Designing a minibinder against a lactococcin 972 family bacteriocin

The chemical problem at this site was to cover a mixed surface of strands and loops, where tyrosine rings lie among charged side chains and exposed backbone. Rings offer nonpolar contact, whereas polar groups give up water on burial and need a partner in return. The target was a lactococcin 972 family bacteriocin from Actinomycetes, possibly a single domain of it, and the binder was a helical protein of 92 residues. Every structure and binding effect here came from computation, not measurement.

Target sequence: MKTWITRTGAALAAGALPAVSAATQAQALTKSGTHTCDAGGGHVGLRAEQQLLGHTMHFNVGGKTHMVSQRYSYGFNSGLRMTQNWTASSESLLLSGTYGYCYYPY

Starting binder: MTKADAELISEVVDEANRALDQFGEPGSRERLGAIIRKFVALQERFGGDDFTKIMSKLESARFTKNPKIKKRIIAKAKKLLAKIRKDARAAA

Backbone model:
């Protein structure tokens, strides 16, 4: 359920509000998706943003993994091309600045 | 969505278009980064996939040096920005 009152009063008025997952007991959140870079050479990256600085973010893009701590935001470049499943998790809430992107190495 | 909300979204779209027009100039990566954070705020407030999609395209544009790829990313970003403005106005 993401139509609950998750802190956004305007959300109820708009009727289309998003939410982040509420893993409150574990205080860990996971966000997943799929990102496609075209065949012309883009590598799939994953930016994650977390609520608390001292927590660790975990990245998985197509099975390639990475961990980072002491950062609110970090972009992990997997080196994998085309379409990749991704997962980001944090010991705290992941924020809306968590998304896949394409990185073009030179 | 109110008319004021649609105007707020349109202002961020205008800033994004200006930053994309100045791409390659000193400070362009920082300007695009600031615009991405504004779209983060819009996504948190209004939801929807298009704010996340434009964040992704702007992130890709920030670090691309190849001029052909840069032009292609910028063109796609501007197309999506126009859709974001149109949808916000239609919903107002």
């Amino acid at each position: 359920m993401k139509t609950w009152i998750t802190r956004t009063g305007a959300a109820l008025a708009a009727g289309a509000l998003p939410a982040v997952s509420a893993a409150t007991q574990a205080q860990a959140l996971t966000k997943s998706g799929t990102h496609t870079c075209d065949a012309g050479g883009g590598h799939v990256g994953l930016r994650a943003e977390q609520q608390l600085l001292g927590h660790t973010m975990h990245f998985n893009v197509g099975g390639k993994t990475h961990m980072v701590s002491q950062r609110y935001s970090y972009g992990f470049n997997s080196g994998l091309r085309m379409t990749q499943n991704w997962t980001a998790s944090s010991e705290s809430l992941l924020l809306s600045g968590t998304y896949g992107y394409c990185y073009y190495p030179y | 969505m109110t008319k004021a909300d649609a105007e707020l979204i349109s202002e961020v779209v205008d800033e994004a278009n200006r930053a994309l027009d100045q791409f390659g100039e000193p400070g362009s990566r920082e300007r695009l980064g600031a615009i991405i954070r504004k779209f983060v705020a819009l996504q948190e407030r209004f939801g929807g996939d298009d704010f996340t999609k434009i964040m992704s395209k702007l992130e890709s544009a920030r670090f691309t040096k190849n001029p052909k790829i840069k032009k292609r990313i910028i063109a796609k970003a501007k197309k999506l920005l126009a859709k974001i403005r149109k949808d916000a106005r239609a919903a107002a």

In the starting model, binder helix 2 lay against target S96 and G97, and helix 3 ran along the target strand from Y99 to C102. The following loop and helix 4 reached target Y104, Y106 and D38. All changes were in the binder, and each mutant was built on and compared with the baseline, the best design up to that point.

1. E44W with I73V gave weaker predicted binding. In helix 2, E44 had rested against target S96. The tryptophan hydrogen bonded to that serine and also reached target W4, R7 and Q27, while the pose shifted. In helix 4, the shorter V73 lost the isoleucine's contact with target Y104. Either the shift or that loss may have outweighed the added surface.

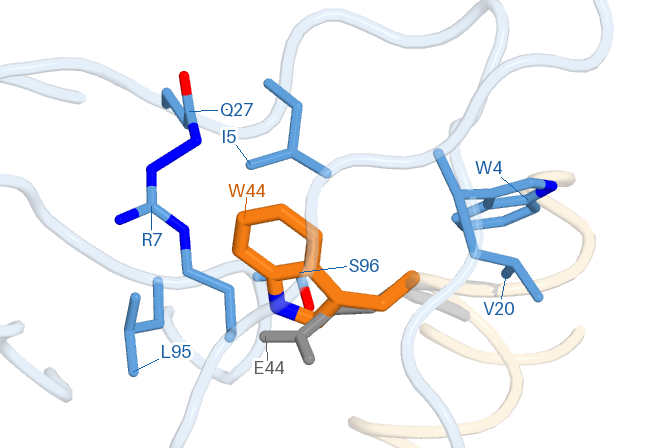
E44W near target W4, R7, Q27 and S96, with the old binder laid onto the new pose; the old side chain is gray, the new one orange and the target's residues blue. The close-ups each come from a single predicted structure, whose polar contacts are dashed; the text goes by what most predictions agree on, which may be fewer bonds.

2. G48D and S60T were together expected to enhance affinity, and became the baseline. Loop residue G48 had no lasting target contact, but the aspartate formed a salt bridge with target K2 and lay against W4. In helix 3, T60 kept the serine's hydrogen bond to the target C102 backbone and added contact with Y104, plausibly through its methyl group. The pose shifted, and binder E44 replaced Q43 in hydrogen bonding to target S96. Either change could have contributed.

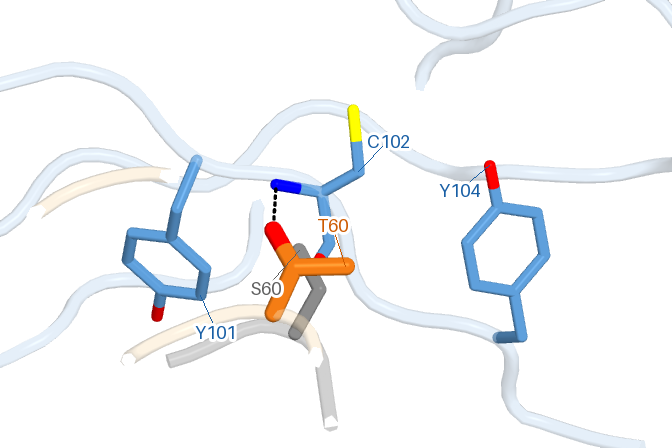
S60T beside target Y101, C102 and Y104.

3. Predicted binding was weaker for I9V with E59M. Helix 1 position 9 touched target W4 either way. In helix 3, methionine still lay against target R47, Y99 and Y101, but could not reproduce the glutamate's salt bridge to R47 or hydrogen bond to Y99. Binder E44 also lost its bonds to target S96. Filling the space without the carboxylate seemed insufficient, even though binder R62 no longer sat near the like-charged target R47.

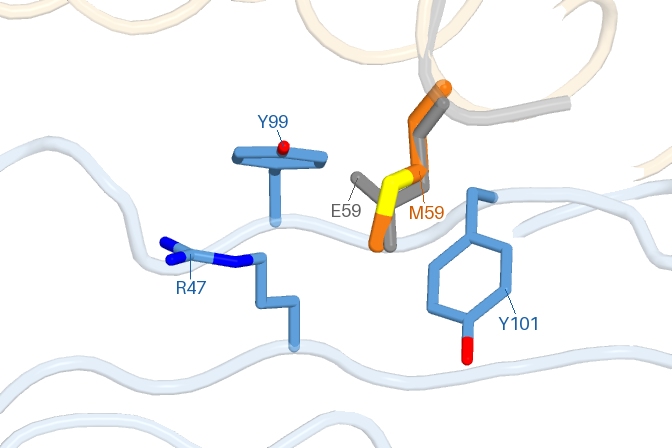
E59M among target R47, Y99 and Y101.

4. With E25Q and T64S, predicted binding was stronger, and both were carried forward. Loop position 25 stayed off the interface. T64, in the loop after helix 3, had simply touched target Y104; serine also hydrogen bonded to its backbone, and binder K65 gained a backbone-to-backbone bond there. Removing a methyl may have let the loop settle closer, offsetting a lost salt bridge between binder R37 and target E49, though E25Q could have helped indirectly.

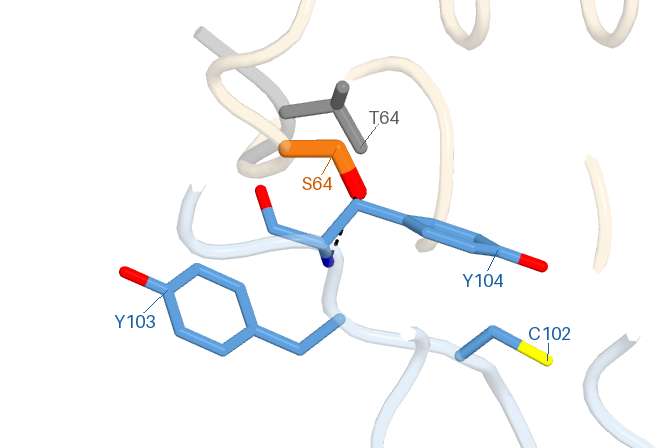
T64S next to target C102, Y103 and Y104.

5. D5E plus Q43E was expected to reduce affinity. D5 in helix 1 had no persistent contact, and E5 only grazed target T6. In helix 2, position 43 traded contact with target S96 for a salt bridge to R7, and binder E44 came away from S96 too. The new charge pair apparently did not repay the loosening around that serine.

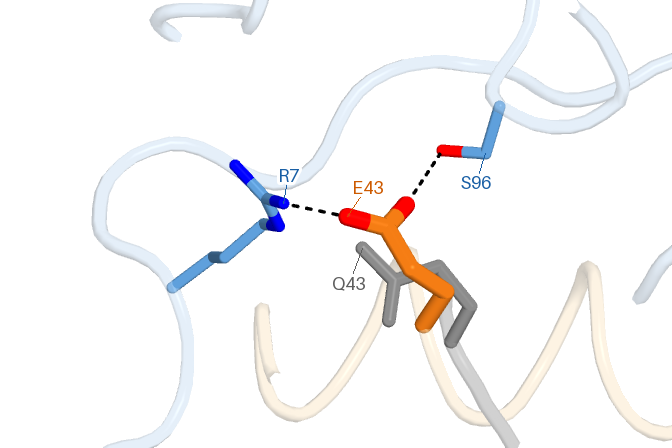
Q43E with target R7 and S96.

6. R45Y with T52M made predicted binding much weaker. Helix 2 residue R45 had shared a backbone hydrogen bond with target R7, whereas tyrosine lay against target A10 and L12. In helix 3, M52 made fuller contact with target Y99 than threonine had. Further nonpolar contacts appeared, but binder Q43 and E44 both left target S96, suggesting that the extra hydrophobic surface came at the expense of the existing fit.

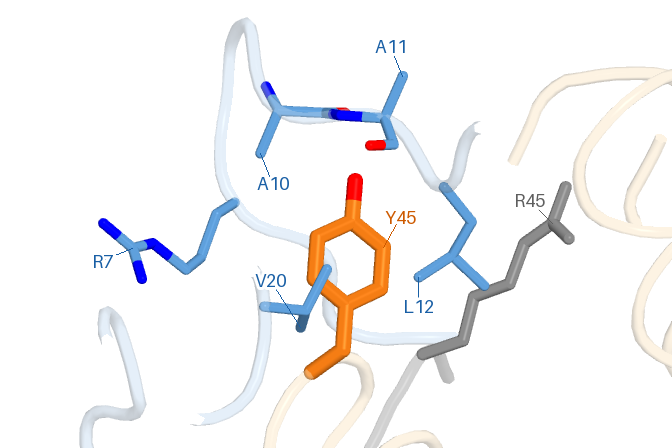
R45Y near target R7, A10, A11 and L12.

7. A large drop in predicted affinity followed M55T and E59S, and the binder could no longer be placed reliably. In the baseline, both helix 3 residues lay against target Y99, and E59 also bonded to that tyrosine and to target R47. The shorter side chains probably could not reach these partners, though no mutant contacts were available to confirm it.

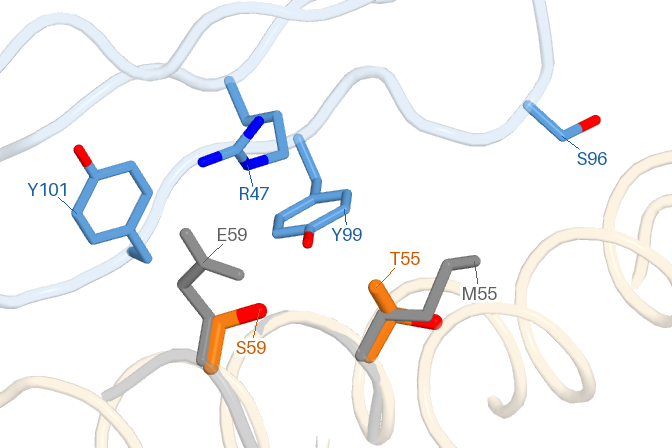
M55T and E59S laid onto the baseline pose, with target R47, S96, Y99 and Y101.

8. E44V with T60L was expected to reduce affinity sharply, and again no trustworthy complex emerged. E44 had hydrogen bonded to the side chain and backbone of target S96, while T60 had bonded to the target C102 backbone and touched Y104. Neither valine nor leucine has a side chain that can hydrogen bond, so polar anchors on helices 2 and 3 were presumably lost at once.

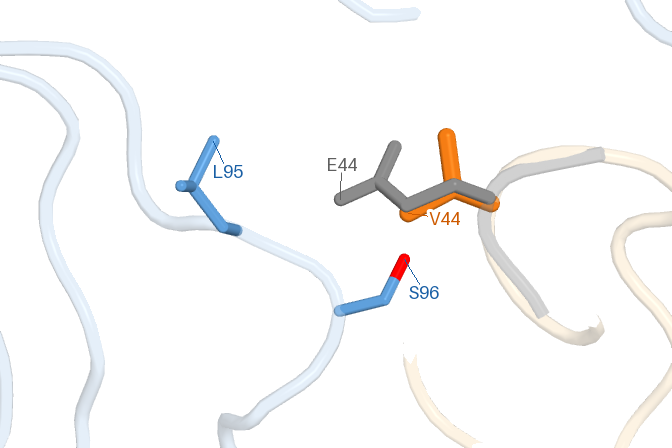
E44V laid onto the baseline pose, beside target L95 and S96.

9. The V40T and R72F mutant had weaker predicted binding. In helix 2, threonine kept the valine's contact with target S96 but lost G97. In helix 4, phenylalanine gave up the arginine's salt bridge to target D38 and found no regular partner. The missing charge was a plausible cause, but so was the added polarity at position 40.

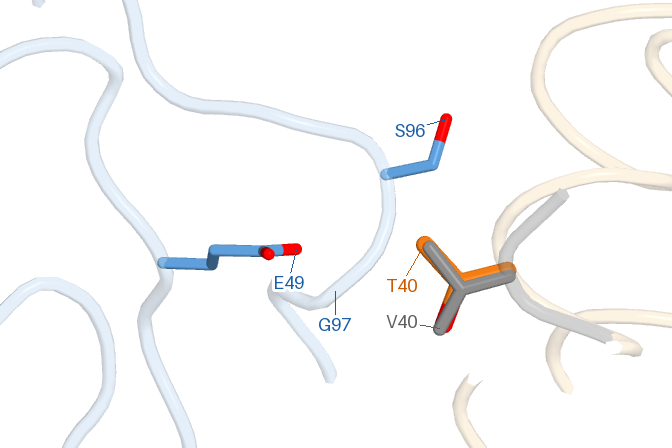
V40T near target E49, S96 and G97.

10. Combining the loop changes D48E and K65D weakened predicted binding. E48 retained the salt bridge to target K2 and added a hydrogen bond to W4. D65 kept its backbone bond to target Y104 and gained a hydrogen bond to Y103, but lost the lysine's contact with P105. Lysine's long aliphatic stem may have suited the proline better than a short acid did.

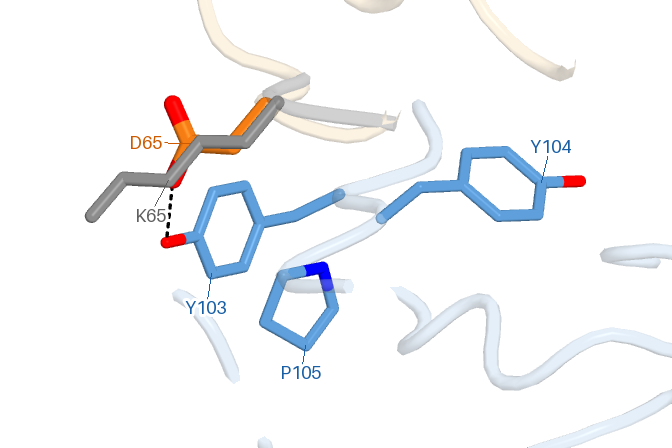
K65D alongside target Y103, Y104 and P105.

11. I69M and D87E, both in helix 4, gave stronger predicted binding and joined the baseline. Methionine touched target Y104 as isoleucine had, and E87 preserved the salt bridge to target K2 while losing contact with W4. Binder N66 gained a backbone-to-backbone hydrogen bond with target Y104. The flexible methionine may have made room for that pairing, but the changed residues' own contacts did not explain the gain.

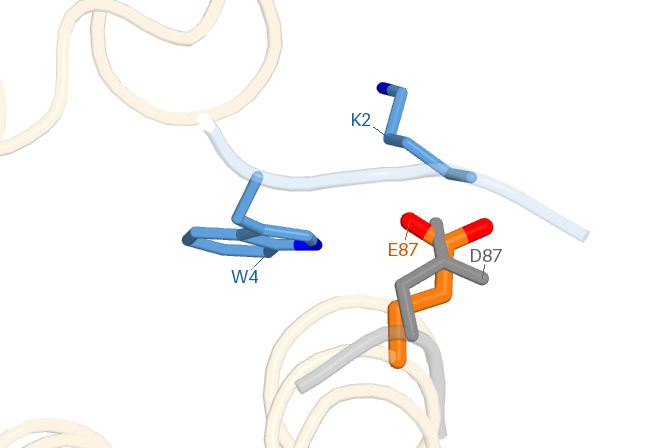
D87E with target K2 and W4.

12. D48E with A91S left predicted binding essentially unchanged, so the baseline stayed. Either acid at position 48 paired with target K2 and touched W4. Near the end of helix 4, A91 had only brushed those residues, while serine bonded to the K2 backbone and lay against W4, with no net benefit. The apparent tolerance of E48 pointed toward K65D as the liability in mutant 10, although the baselines differed.

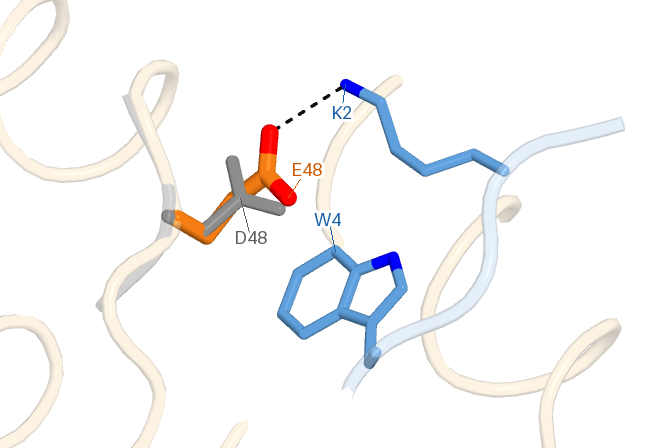
D48E beside target K2 and W4.

13. Predicted binding was far weaker with E59M and A88I, and the model gave no dependable arrangement. Methionine again removed the carboxylate that had bonded to target R47 and Y99. A88 in helix 4 had made only glancing contact with target W4. The drop exceeded that of mutant 3, so the bulkier isoleucine or the newer baseline may have compounded the damage.

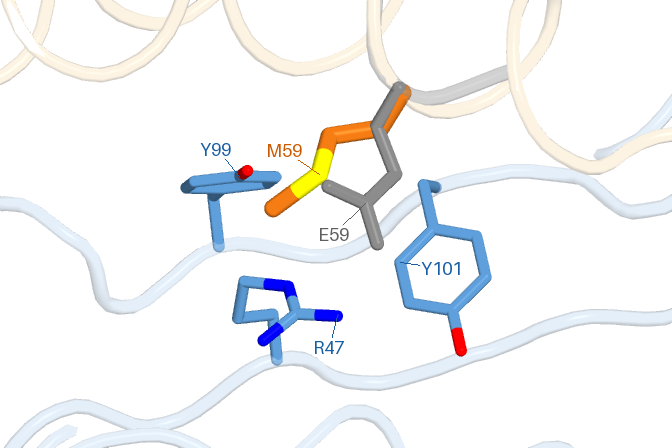
E59M laid onto the baseline pose, among target R47, Y99 and Y101.

14. D48Q together with M55Y was expected to reduce affinity. Neutral Q48 lost the salt bridge to target K2, bonding instead to the T3 backbone while still touching W4. Y55 kept the methionine's contact with target Y99, reached Y101 and hydrogen bonded to the G100 backbone. However, binder V40 left target S96 and G97 for Y99, and binder Q43 left S96. The ring may have displaced helix 2, with the lost charge another possible cost.

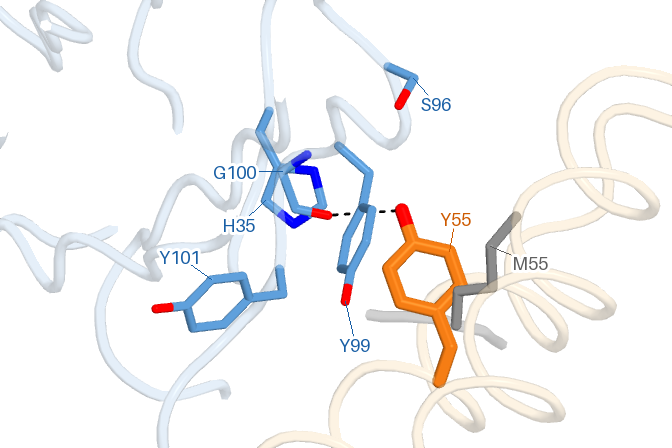
M55Y near target S96, Y99, G100 and Y101.

15. V40S and M55N weakened predicted binding greatly. S40 made a backbone hydrogen bond to target S96 in place of the valine's snug contact with S96 and G97. N55 still touched target Y99, now joined by binder T52. Both changes put smaller polar groups where nonpolar ones had been, which probably made these patches less favorable to bury.

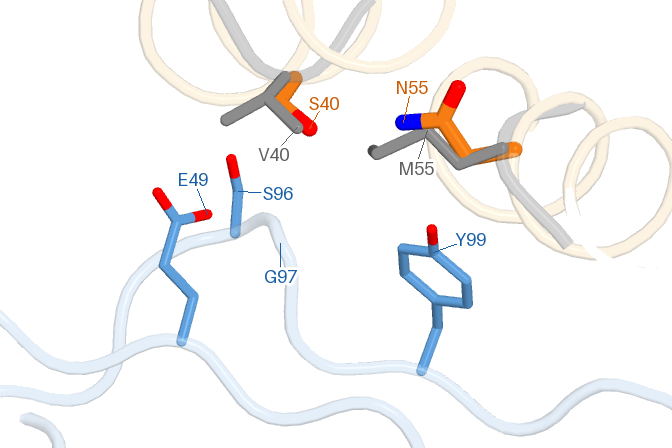
V40S and M55N with target E49, S96, G97 and Y99.

16. For S64W with K65F, predicted binding was much weaker. Tryptophan lost the serine's hydrogen bond to the target Y104 backbone and made no lasting contact. F65 lay against target Y104, P105 and Y106, but neither it nor binder N66 retained a backbone bond to Y104. Binder R62 also approached the like-charged target R47. Aromatic bulk seemed a poor exchange for the loop's backbone pairing.

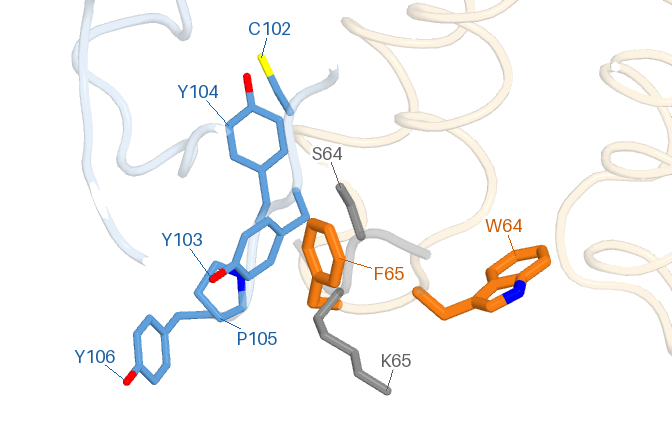
S64W and K65F along target C102 to Y106.

17. I9A with R72K made little difference to predicted affinity and was not kept. Alanine still touched target W4, and lysine preserved the salt bridge to target D38, although binder R45 lost its backbone bond to target R7. Set beside R72F, this suggested that positive charge mattered more at position 72 than which basic residue supplied it.

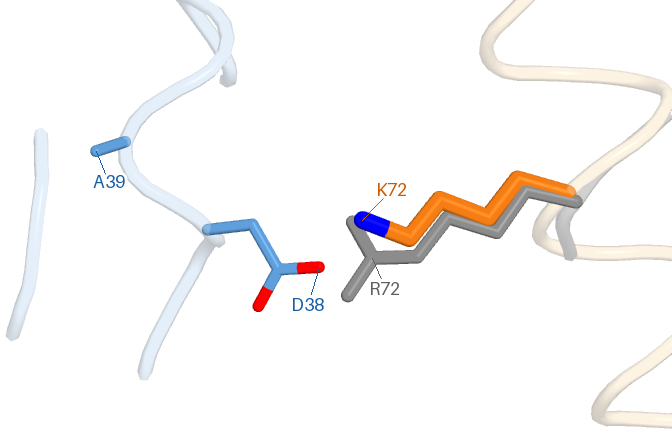
R72K near target D38 and A39.

The best design overall was mutant 11, carrying E25Q, G48D, S60T, T64S, I69M and D87E. Its predicted binding was far stronger than the starting binder's, and its interface was modelled with confidence.

Final binder: MTKADAELISEVVDEANRALDQFGQPGSRERLGAIIRKFVALQERFGDDDFTKIMSKLETARFSKNPKMKKRIIAKAKKLLAKIRKEARAAA

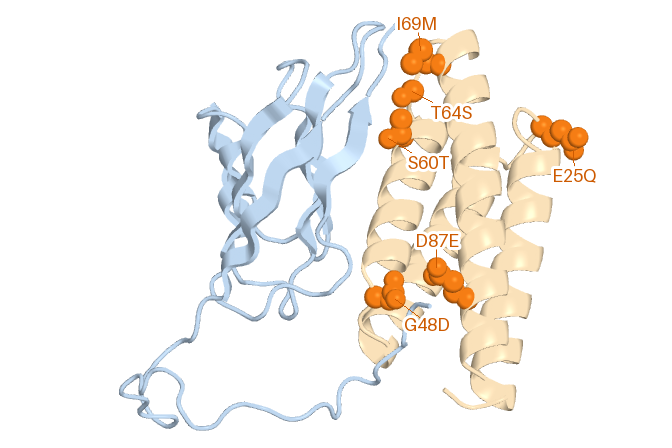
The final complex, with the target pale blue, the binder pale orange and side chains that differ from the start as orange spheres.

Because changes came in pairs, the preferences at individual positions remained inferences. Along the target's central strand, the predictions favored nonpolar M55 against Y99 and acidic E59 reaching R47 and Y99. Small hydroxyl residues suited binder positions 60 and 64, bonding to the backbone of target C102 and Y104. Binder K65 and N66 continued that backbone pairing, with M69 against target Y104. On helix 2, the favored arrangement kept V40, Q43 and a hydrogen-bonding E44 around target S96. At the edges, it placed acids at binder positions 48 and 87 for target K2, and arginine or lysine at 72 for target D38.

The predictions argued against removing those charges, making positions 40 and 55 polar, replacing the hydrogen-bonding groups at 44 and 60 with aliphatic ones, or crowding helix 2 and the 64–65 loop with aromatic rings. Extra contacts did not pay when they came with a looser hold on target S96 or the Y104 backbone.